Researcher: The target is a type II toxin-antitoxin system RelE/ParE family toxin, with this sequence: MKIRILESAIEDLKRGYEFYEKLSKGLGGYFIDTLFSDIDSLQLYGGIHQRQFGYHRMLSKRFPFAIYYKVHEDTVIVYAILDCRQNPNKIQKRLNF

The starting nanobody is: DVQLVESGGGLVQAGGSLRLSCAASGFLLMLLNMYWGRQAPGKGREWVSGINIPGNKTAYASSVKGRFTISRDNAKNTLYLQMNNLKPEDTALYYCARSLYLRIPEDVDEFDHWGQGTQVTVSS

Folding the sequences together gives this model.
Amino acid sequence: MKIRILESAIEDLKRGYEFYEKLSKGLGGYFIDTLFSDIDSLQLYGGIHQRQFGYHRMLSKRFPFAIYYKVHEDTVIVYAILDCRQNPNKIQKRLNF
Amino acid sequence: DVQLVESGGGLVQAGGSLRLSCAASGFLLMLLNMYWGRQAPGKGREWVSGINIPGNKTAYASSVKGRFTISRDNAKNTLYLQMNNLKPEDTALYYCARSLYLRIPEDVDEFDHWGQGTQVTVSS
């Protein structure tokens, strides 16, 4: 499967990078490496994750983040990468757009 | 706004070298695979080279393999192309580009943004 990441999800990654890098130097880089490893797994596992709000939801292995995606014509499309600890209503609002 | 600004082009004799730079703004270079393409006068765009996010996988068009080296400096938000042993057929407008796909594409049509380019002219 191909993997495409929407601009909005790239911005989610940027925000996550900035948050963790501010907490500790180098942690933003580790966050990005981890999240891309999680996303890369969707080449094999795209479509197997349970849905939330009409999207497949994959949990990051090492960070409290969820990767929301859909599958279209053998392409995984990553729509959002969101902190699991935030209010579910904010997540739903982001994804219903 | 996403912007890509190329520099380092110019006139060079065959066999010479040039180093192109691409300054990115409006996004973090470290989040995307990055690419170089070129367009010779009166010809279509040609995919030249790509580099993955970690910088440990690179790909090159067969016409430039062994002569060109793509690299990135994420701290400076800058992409580079080292061009050695230049030939007259390398004469083109060179542009850097990004793609929202995780794999390195071999197709310029998968780019979502590219710069205006920098002219490279190789005299015989």

Modeller: The structures and effects here are computed rather than measured, each effect coming from a comparison of predicted interfaces.

Researcher: Numbering sequentially along each chain, what happens if the binder's leucine 102 goes to phenylalanine?

Modeller: Predicted affinity is about the same, so the starting design remains the current lead. In CDR3, Leu102 makes a backbone hydrogen bond with target Ile3 and packs against Ile3, Ile5, Phe36 and Ile39. The ring keeps all this and reaches target Asp40, while binder Arg103 loses its packing against target Lys2. The site seems to accept extra bulk without rewarding it.

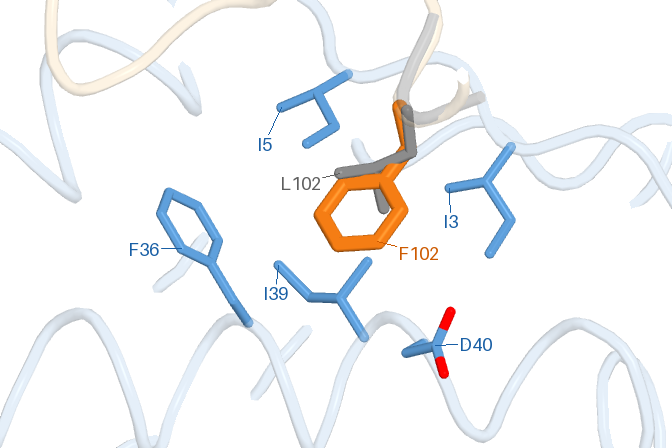
Leucine 102 to phenylalanine, with the old side chain gray, the new one orange, and target Ile3, Ile5, Phe36, Ile39 and Asp40 blue. Each close-up shows one of several predicted models, with close polar atoms joined by dashes; the text follows the consensus of the predictions, so the two can differ.

Researcher: What about its neighbor, tyrosine 101 to phenylalanine?

Modeller: The calculation has no real preference, and the mutation is not kept. Tyr101 lies against target Arg4, and phenylalanine touches both Arg4 and Lys2. The hydroxyl appears dispensable as long as the ring remains.

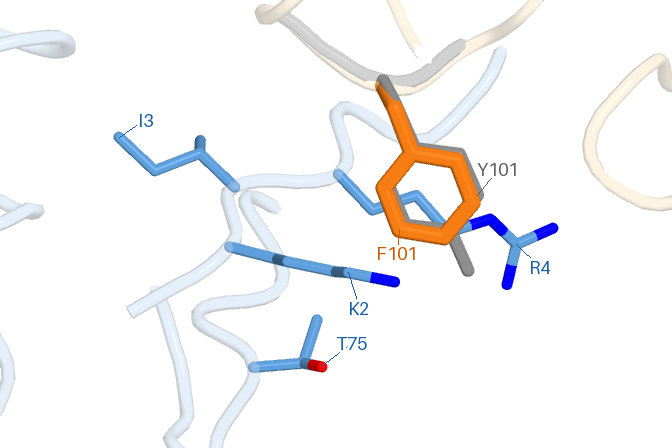
Tyrosine 101 to phenylalanine, beside target Lys2, Ile3 and Arg4.

Researcher: And tyrosine 101 to aspartate together with leucine 102 to phenylalanine?

Modeller: Predicted affinity falls, so the current lead stays. Phe102 makes the same contacts as it does alone, but Asp101 only grazes target Ile3 and Arg4. Since Phe102 alone is neutral, losing the ring that rests on Arg4 is the likelier cause.

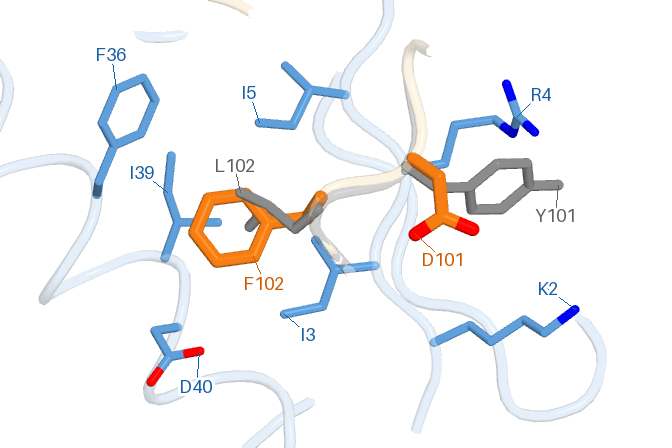
Tyrosine 101 to aspartate and leucine 102 to phenylalanine, with target Lys2, Ile3, Arg4 and Phe36.

Researcher: How does leucine 31 to threonine fare with arginine 103 to lysine?

Modeller: The pair is disfavored by the calculation and dropped. In the current lead, Leu31 of CDR1 nestles among target Ile10, Leu13, Lys14, Ile32 and Phe36, while Arg103 touches the similarly charged target Lys2. Neither new side chain can be placed reliably. A small, polar threonine may fill that hydrophobic patch poorly, but the two effects cannot be separated.

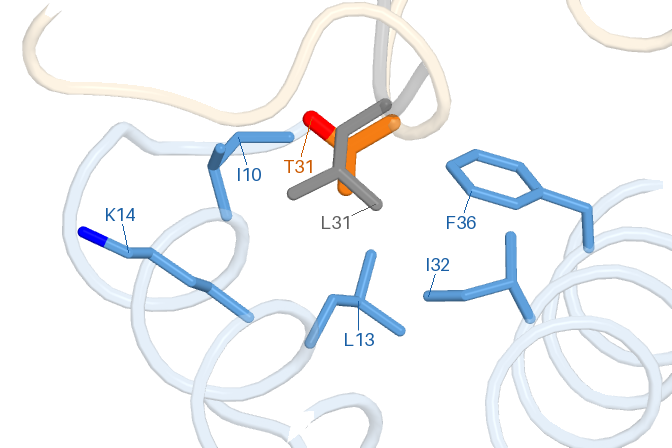
Leucine 31 to threonine, among target Ile10, Leu13, Lys14, Ile32 and Phe36.

Researcher: What about glutamate 110 to aspartate plus aspartate 112 to lysine, both in CDR3?

Modeller: Predicted affinity falls sharply, and neither is kept. Glu110 forms a salt bridge with target Lys2, and Asp112 sits near the like charge of target Glu7. Lysine might seem a good partner for Glu7, but the modelled arrangement is too uncertain to show the new contacts. Shortening the acid at 110 could break its bridge, though either mutation may be responsible.

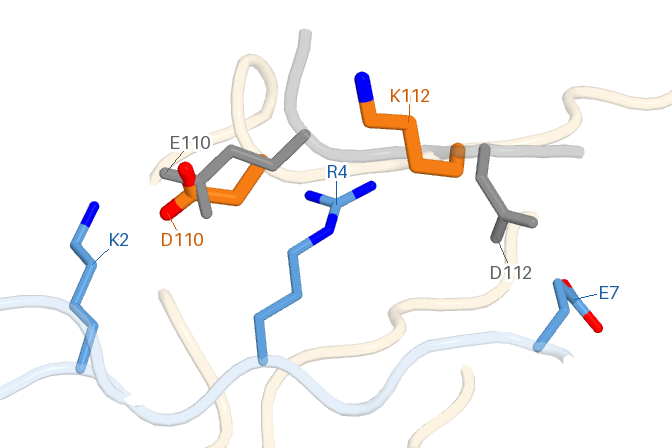
Glutamate 110 to aspartate and aspartate 112 to lysine, near target Lys2, Arg4 and Glu7.

Researcher: Take leucine 32 to isoleucine with proline 54 to lysine.

Modeller: This design is predicted to boost binding and becomes the current lead. Binder position 32, in CDR1, touches target Ile10 either way. In CDR2, Pro54 has no stable contact, whereas lysine just reaches target Asp33. Binder Leu100 also gains contact with target Leu6, and binder Leu28 loses target Tyr17. Attraction to Asp33 may help, but neither mutation is seen alone.

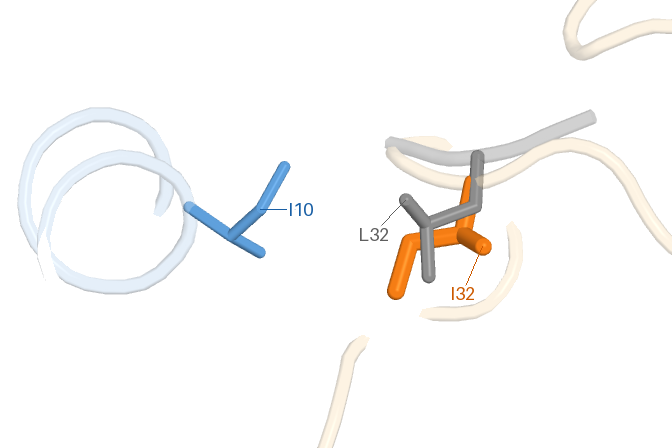
Leucine 32 to isoleucine, next to target Ile10.

Researcher: What if that new isoleucine 32 goes to tyrosine?

Modeller: Predicted affinity holds about level, so isoleucine stays. Both residues rest on target Ile10. Binder Leu102 gains target Ile39, while binder Leu31 and Leu100 lose target Leu13 and Leu6, respectively. The position seems to have room for a ring, with no net benefit.

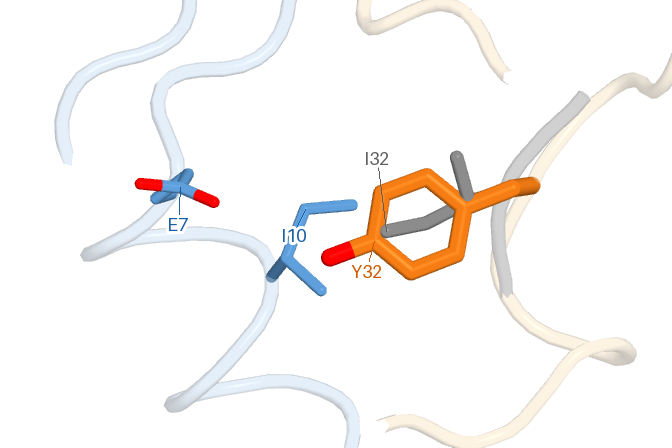
Isoleucine 32 to tyrosine, with target Glu7 and Ile10.

Researcher: And proline 105 to valine, in CDR3?

Modeller: Predicted affinity rises greatly, making this the current lead. Neither residue makes a lasting contact with the target, so the contacts do not explain it. Proline restricts the backbone, and replacing it might let the loop settle more favorably, but that is conjecture.

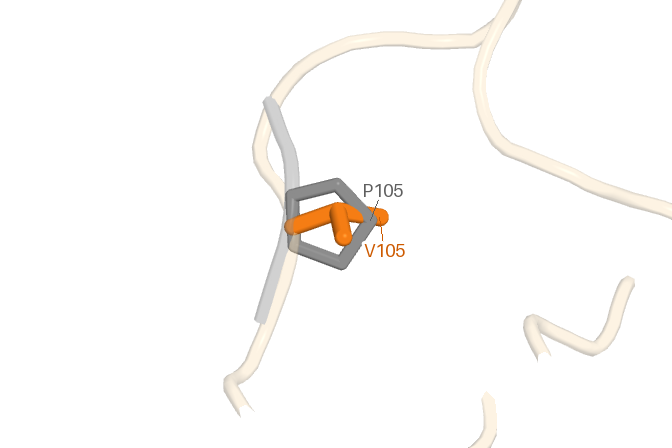
Proline 105 to valine, with no target residue close enough to draw.

Researcher: On that background, what does leucine 102 to tyrosine do?

Modeller: It leaves predicted binding essentially unchanged, and leucine is retained. Tyrosine preserves the backbone bond to target Ile3 and the packing against Ile3, Phe36 and Asp40. It adds a hydrogen bond to Asp40 but gives up Ile39, and binder Tyr101 loses target Lys2. The polar gain may offset the lost packing.

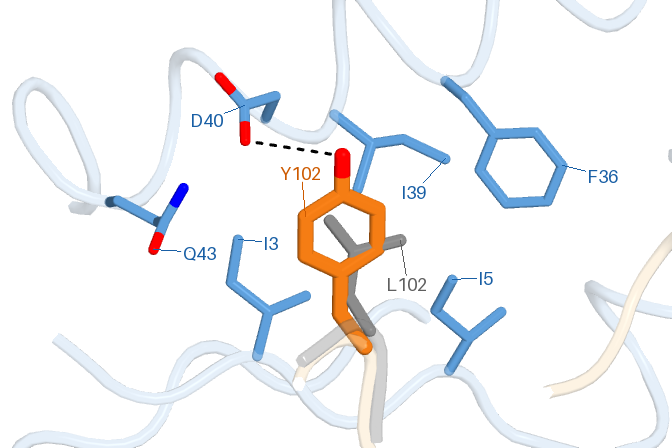
Leucine 102 to tyrosine, with target Ile3, Phe36, Ile39 and Asp40.

Researcher: How about methionine 30 to leucine with aspartate 112 to phenylalanine?

Modeller: The calculation strongly disfavors this design, so the current lead stands. In CDR1, Leu30 keeps methionine's contact with target Tyr17 and adds target Ile32, and binder Leu28 regains Tyr17. Phe112 packs against target Glu7, removing a like-charge pairing. However, binder Ile32 and Leu100 lose target Ile10 and Leu6. These shifts do not clearly explain so large a drop or single out either mutation.

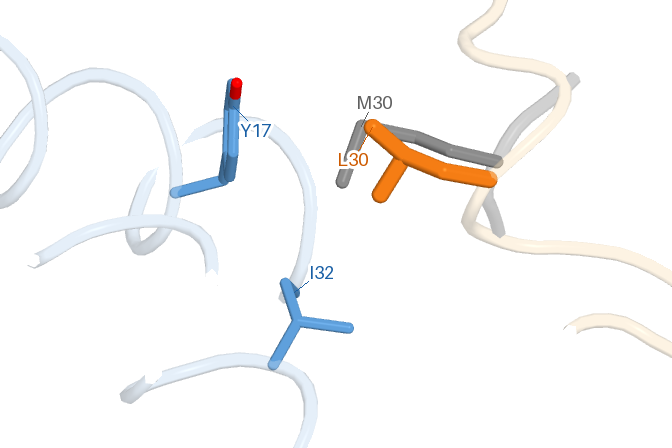
Methionine 30 to leucine, beside target Tyr17 and Ile32.

Researcher: What does leucine 31 to tryptophan do?

Modeller: It is predicted to diminish binding severely and is rejected. Tryptophan still touches target Ile10, Leu13, Lys14 and Ile32, but trades Phe36 for Tyr17. Around it, binder Leu28, Ile32 and Leu100 lose their packing against target Lys14, Ile10 and Leu6. The large ring probably fits this patch badly and displaces other parts of the binder.

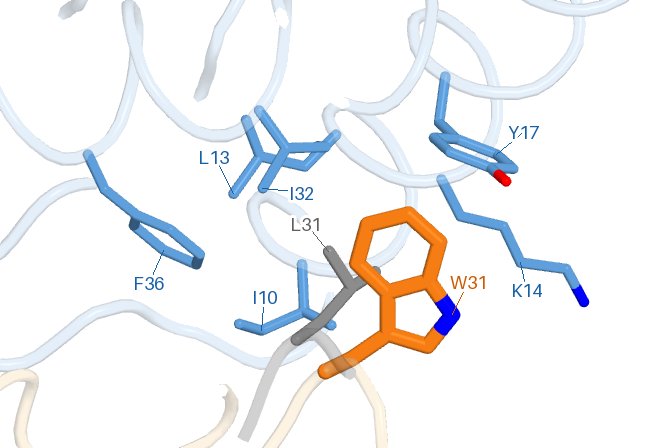
Leucine 31 to tryptophan, among target Ile10, Leu13, Lys14, Tyr17, Ile32 and Phe36.

Researcher: And methionine 30 to serine?

Modeller: Predicted affinity falls, so methionine stays. Its long, nonpolar side chain lies against target Tyr17, whereas serine holds no consistent contact. Serine is probably too short and polar to cover that ring.

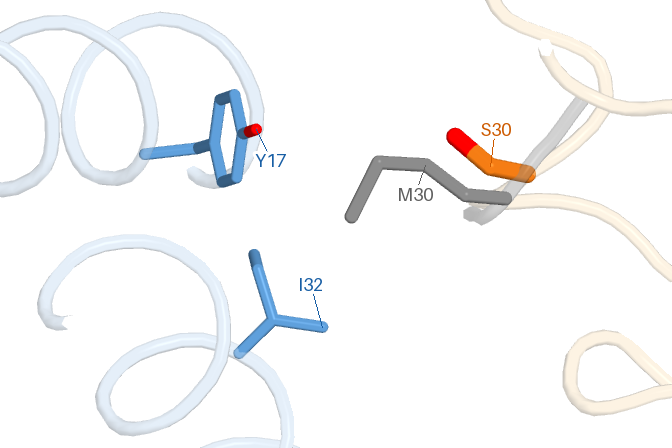
Methionine 30 to serine, near target Tyr17 and Ile32.

Researcher: What about tyrosine 101 to aspartate on its own?

Modeller: That is disfavored by the calculation and not carried forward. Tyrosine packs along target Lys2 and Arg4, and aspartate exchanges this for a salt bridge with Lys2. Given that phenylalanine is tolerated, an aromatic face against these long side chains seems worth more than an opposite charge.

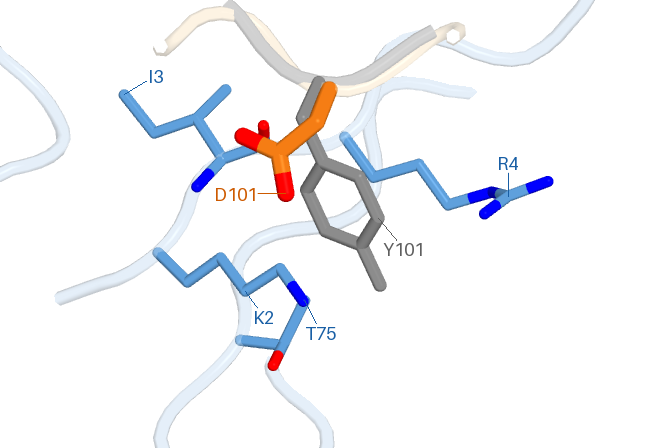
Tyrosine 101 to aspartate, beside target Lys2, Ile3 and Arg4.

Researcher: Consider leucine 28 to phenylalanine with aspartate 112 to methionine.

Modeller: Together they are predicted to diminish binding, and both are dropped. In CDR1, Leu28 touches target Lys14, and the ring extends this to Tyr17 and Glu18. Met112 rests on target Arg4 in place of the like-charge approach to Glu7. The added contacts do not explain the loss. Every design replacing Asp112 fares worse, which hints at a role for it, but each carries a second mutation.

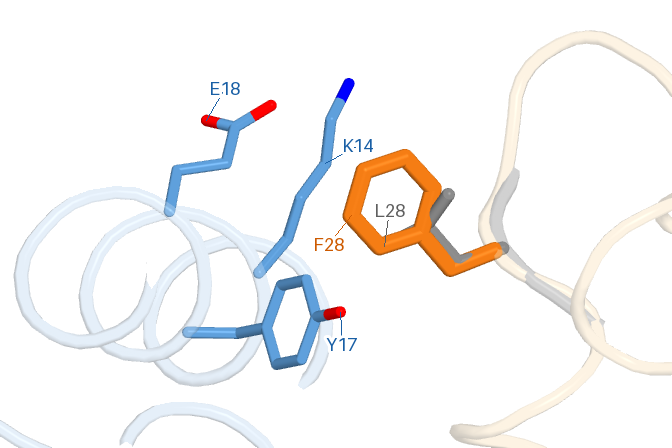
Leucine 28 to phenylalanine, with target Lys14, Tyr17 and Glu18.

Researcher: What happens with leucine 100 to aspartate, in CDR3?

Modeller: Predicted affinity hardly moves, and leucine remains. The backbone hydrogen bond to target Ile5 persists. Aspartate swaps contact with target Leu6 for packing and a salt bridge with Arg4, while binder Ile32 loses target Ile10. The charge pair may make up for the hydrophobic contacts lost.

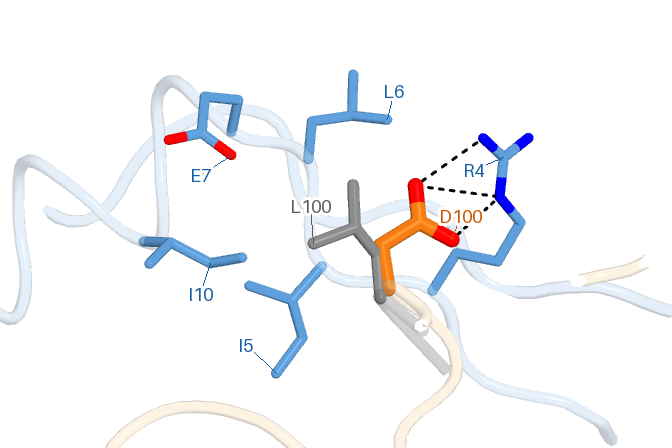
Leucine 100 to aspartate, with target Arg4, Ile5, Leu6 and Ile10.

Researcher: And the opposite charge, leucine 100 to lysine?

Modeller: Here predicted affinity falls, leaving the current lead in place. Lysine keeps the backbone bond and packs against target Ile5 and Ile10 instead of Leu6, but brings a positive charge close to Arg4. Binder Ile32 loses target Ile10, as it does with aspartate, so repulsion is the more plausible difference.

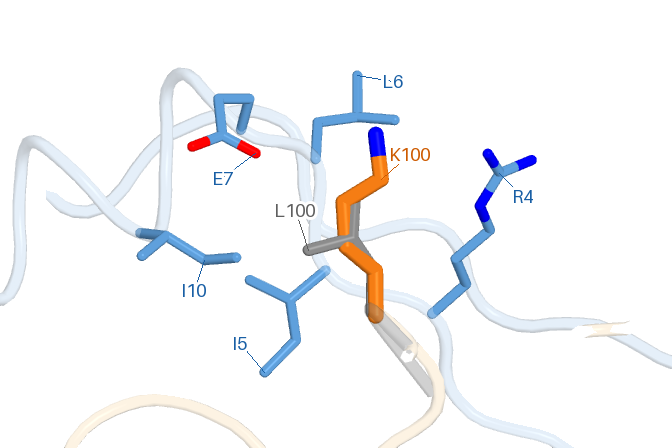
Leucine 100 to lysine, with target Arg4, Ile5, Leu6 and Ile10.

Researcher: What about isoleucine 53 to glutamine, in CDR2?

Modeller: The calculation favors it, and this design becomes the current lead. Both side chains lie against target Phe36, so that contact offers no clear reason. An amide may suit a partly exposed position while the rest of the side chain still touches the ring.

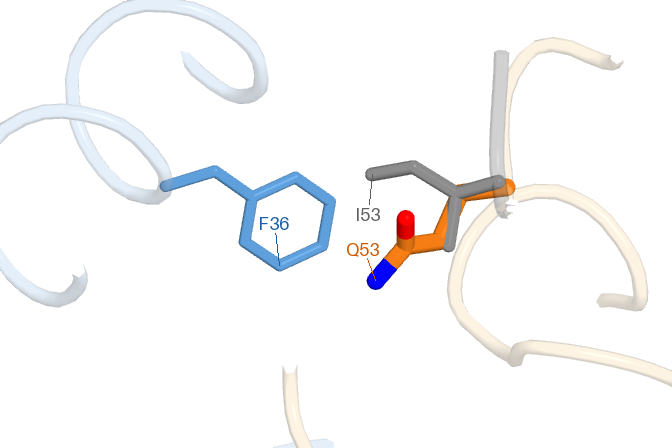
Isoleucine 53 to glutamine, beside target Phe36.

Researcher: And glutamate 106 to isoleucine?

Modeller: Predicted binding is much the same, so glutamate stays. Neither residue at this CDR3 position engages the target steadily. Binder Arg103 gains packing against target Gln43, with no evident benefit.

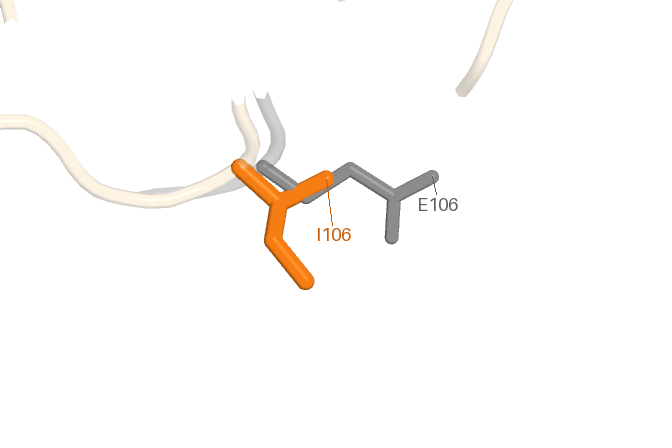
Glutamate 106 to isoleucine, with no target residue near enough to show.

Researcher: Which design comes out best overall?

Modeller: The one combining leucine 32 to isoleucine, isoleucine 53 to glutamine, proline 54 to lysine and proline 105 to valine. The calculation strongly favors it over the start, and its interface is predicted with confidence. Its sequence is: DVQLVESGGGLVQAGGSLRLSCAASGFLLMLINMYWGRQAPGKGREWVSGINQKGNKTAYASSVKGRFTISRDNAKNTLYLQMNNLKPEDTALYYCARSLYLRIVEDVDEFDHWGQGTQVTVSS

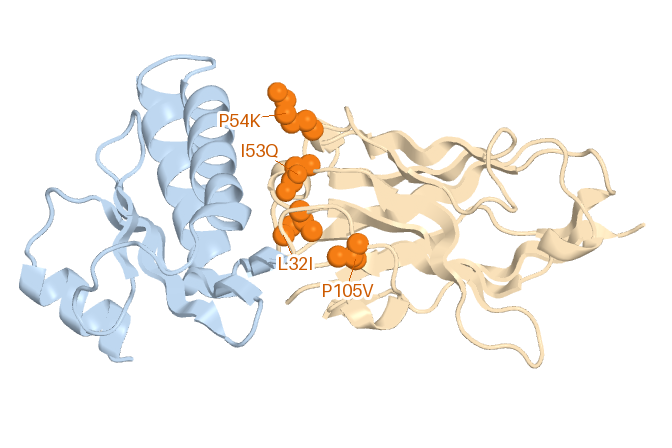
The whole final complex, with the target pale blue, the binder pale orange and the side chains that differ from the start as orange spheres.

Researcher: So what does this target want from a binder?

Modeller: On the target's helices, the predictions favor nonpolar CDR1 side chains of fitting size. Binder Leu31 sits among target Ile10, Leu13, Lys14 and Ile32, flanked by binder Leu28, Met30 and Ile32 on target Lys14, Tyr17 and Ile10. From CDR2, Gln53 covers target Phe36 and Lys54 pairs with target Asp33.

Along the target's strand, the favored design bonds the backbone of binder residues 100 and 102 to target Ile5 and Ile3. Position 101 does best with an aromatic ring, 102 accepts leucine, phenylalanine or tyrosine, and 100 accepts leucine or aspartate. Salt bridges join binder Arg98, Arg103 and Glu110 to target Glu7, Asp40 and Lys2, respectively. Valine is strongly preferred to proline at 105, despite lacking a steady contact.

The predictions argue against tryptophan at binder position 31, serine at 30, aspartate at 101 and lysine at 100. Paired mutations also suggest caution about shrinking Leu31 or altering Glu110 and Asp112. An extra contact or salt bridge does not by itself raise predicted affinity, especially when it costs existing packing.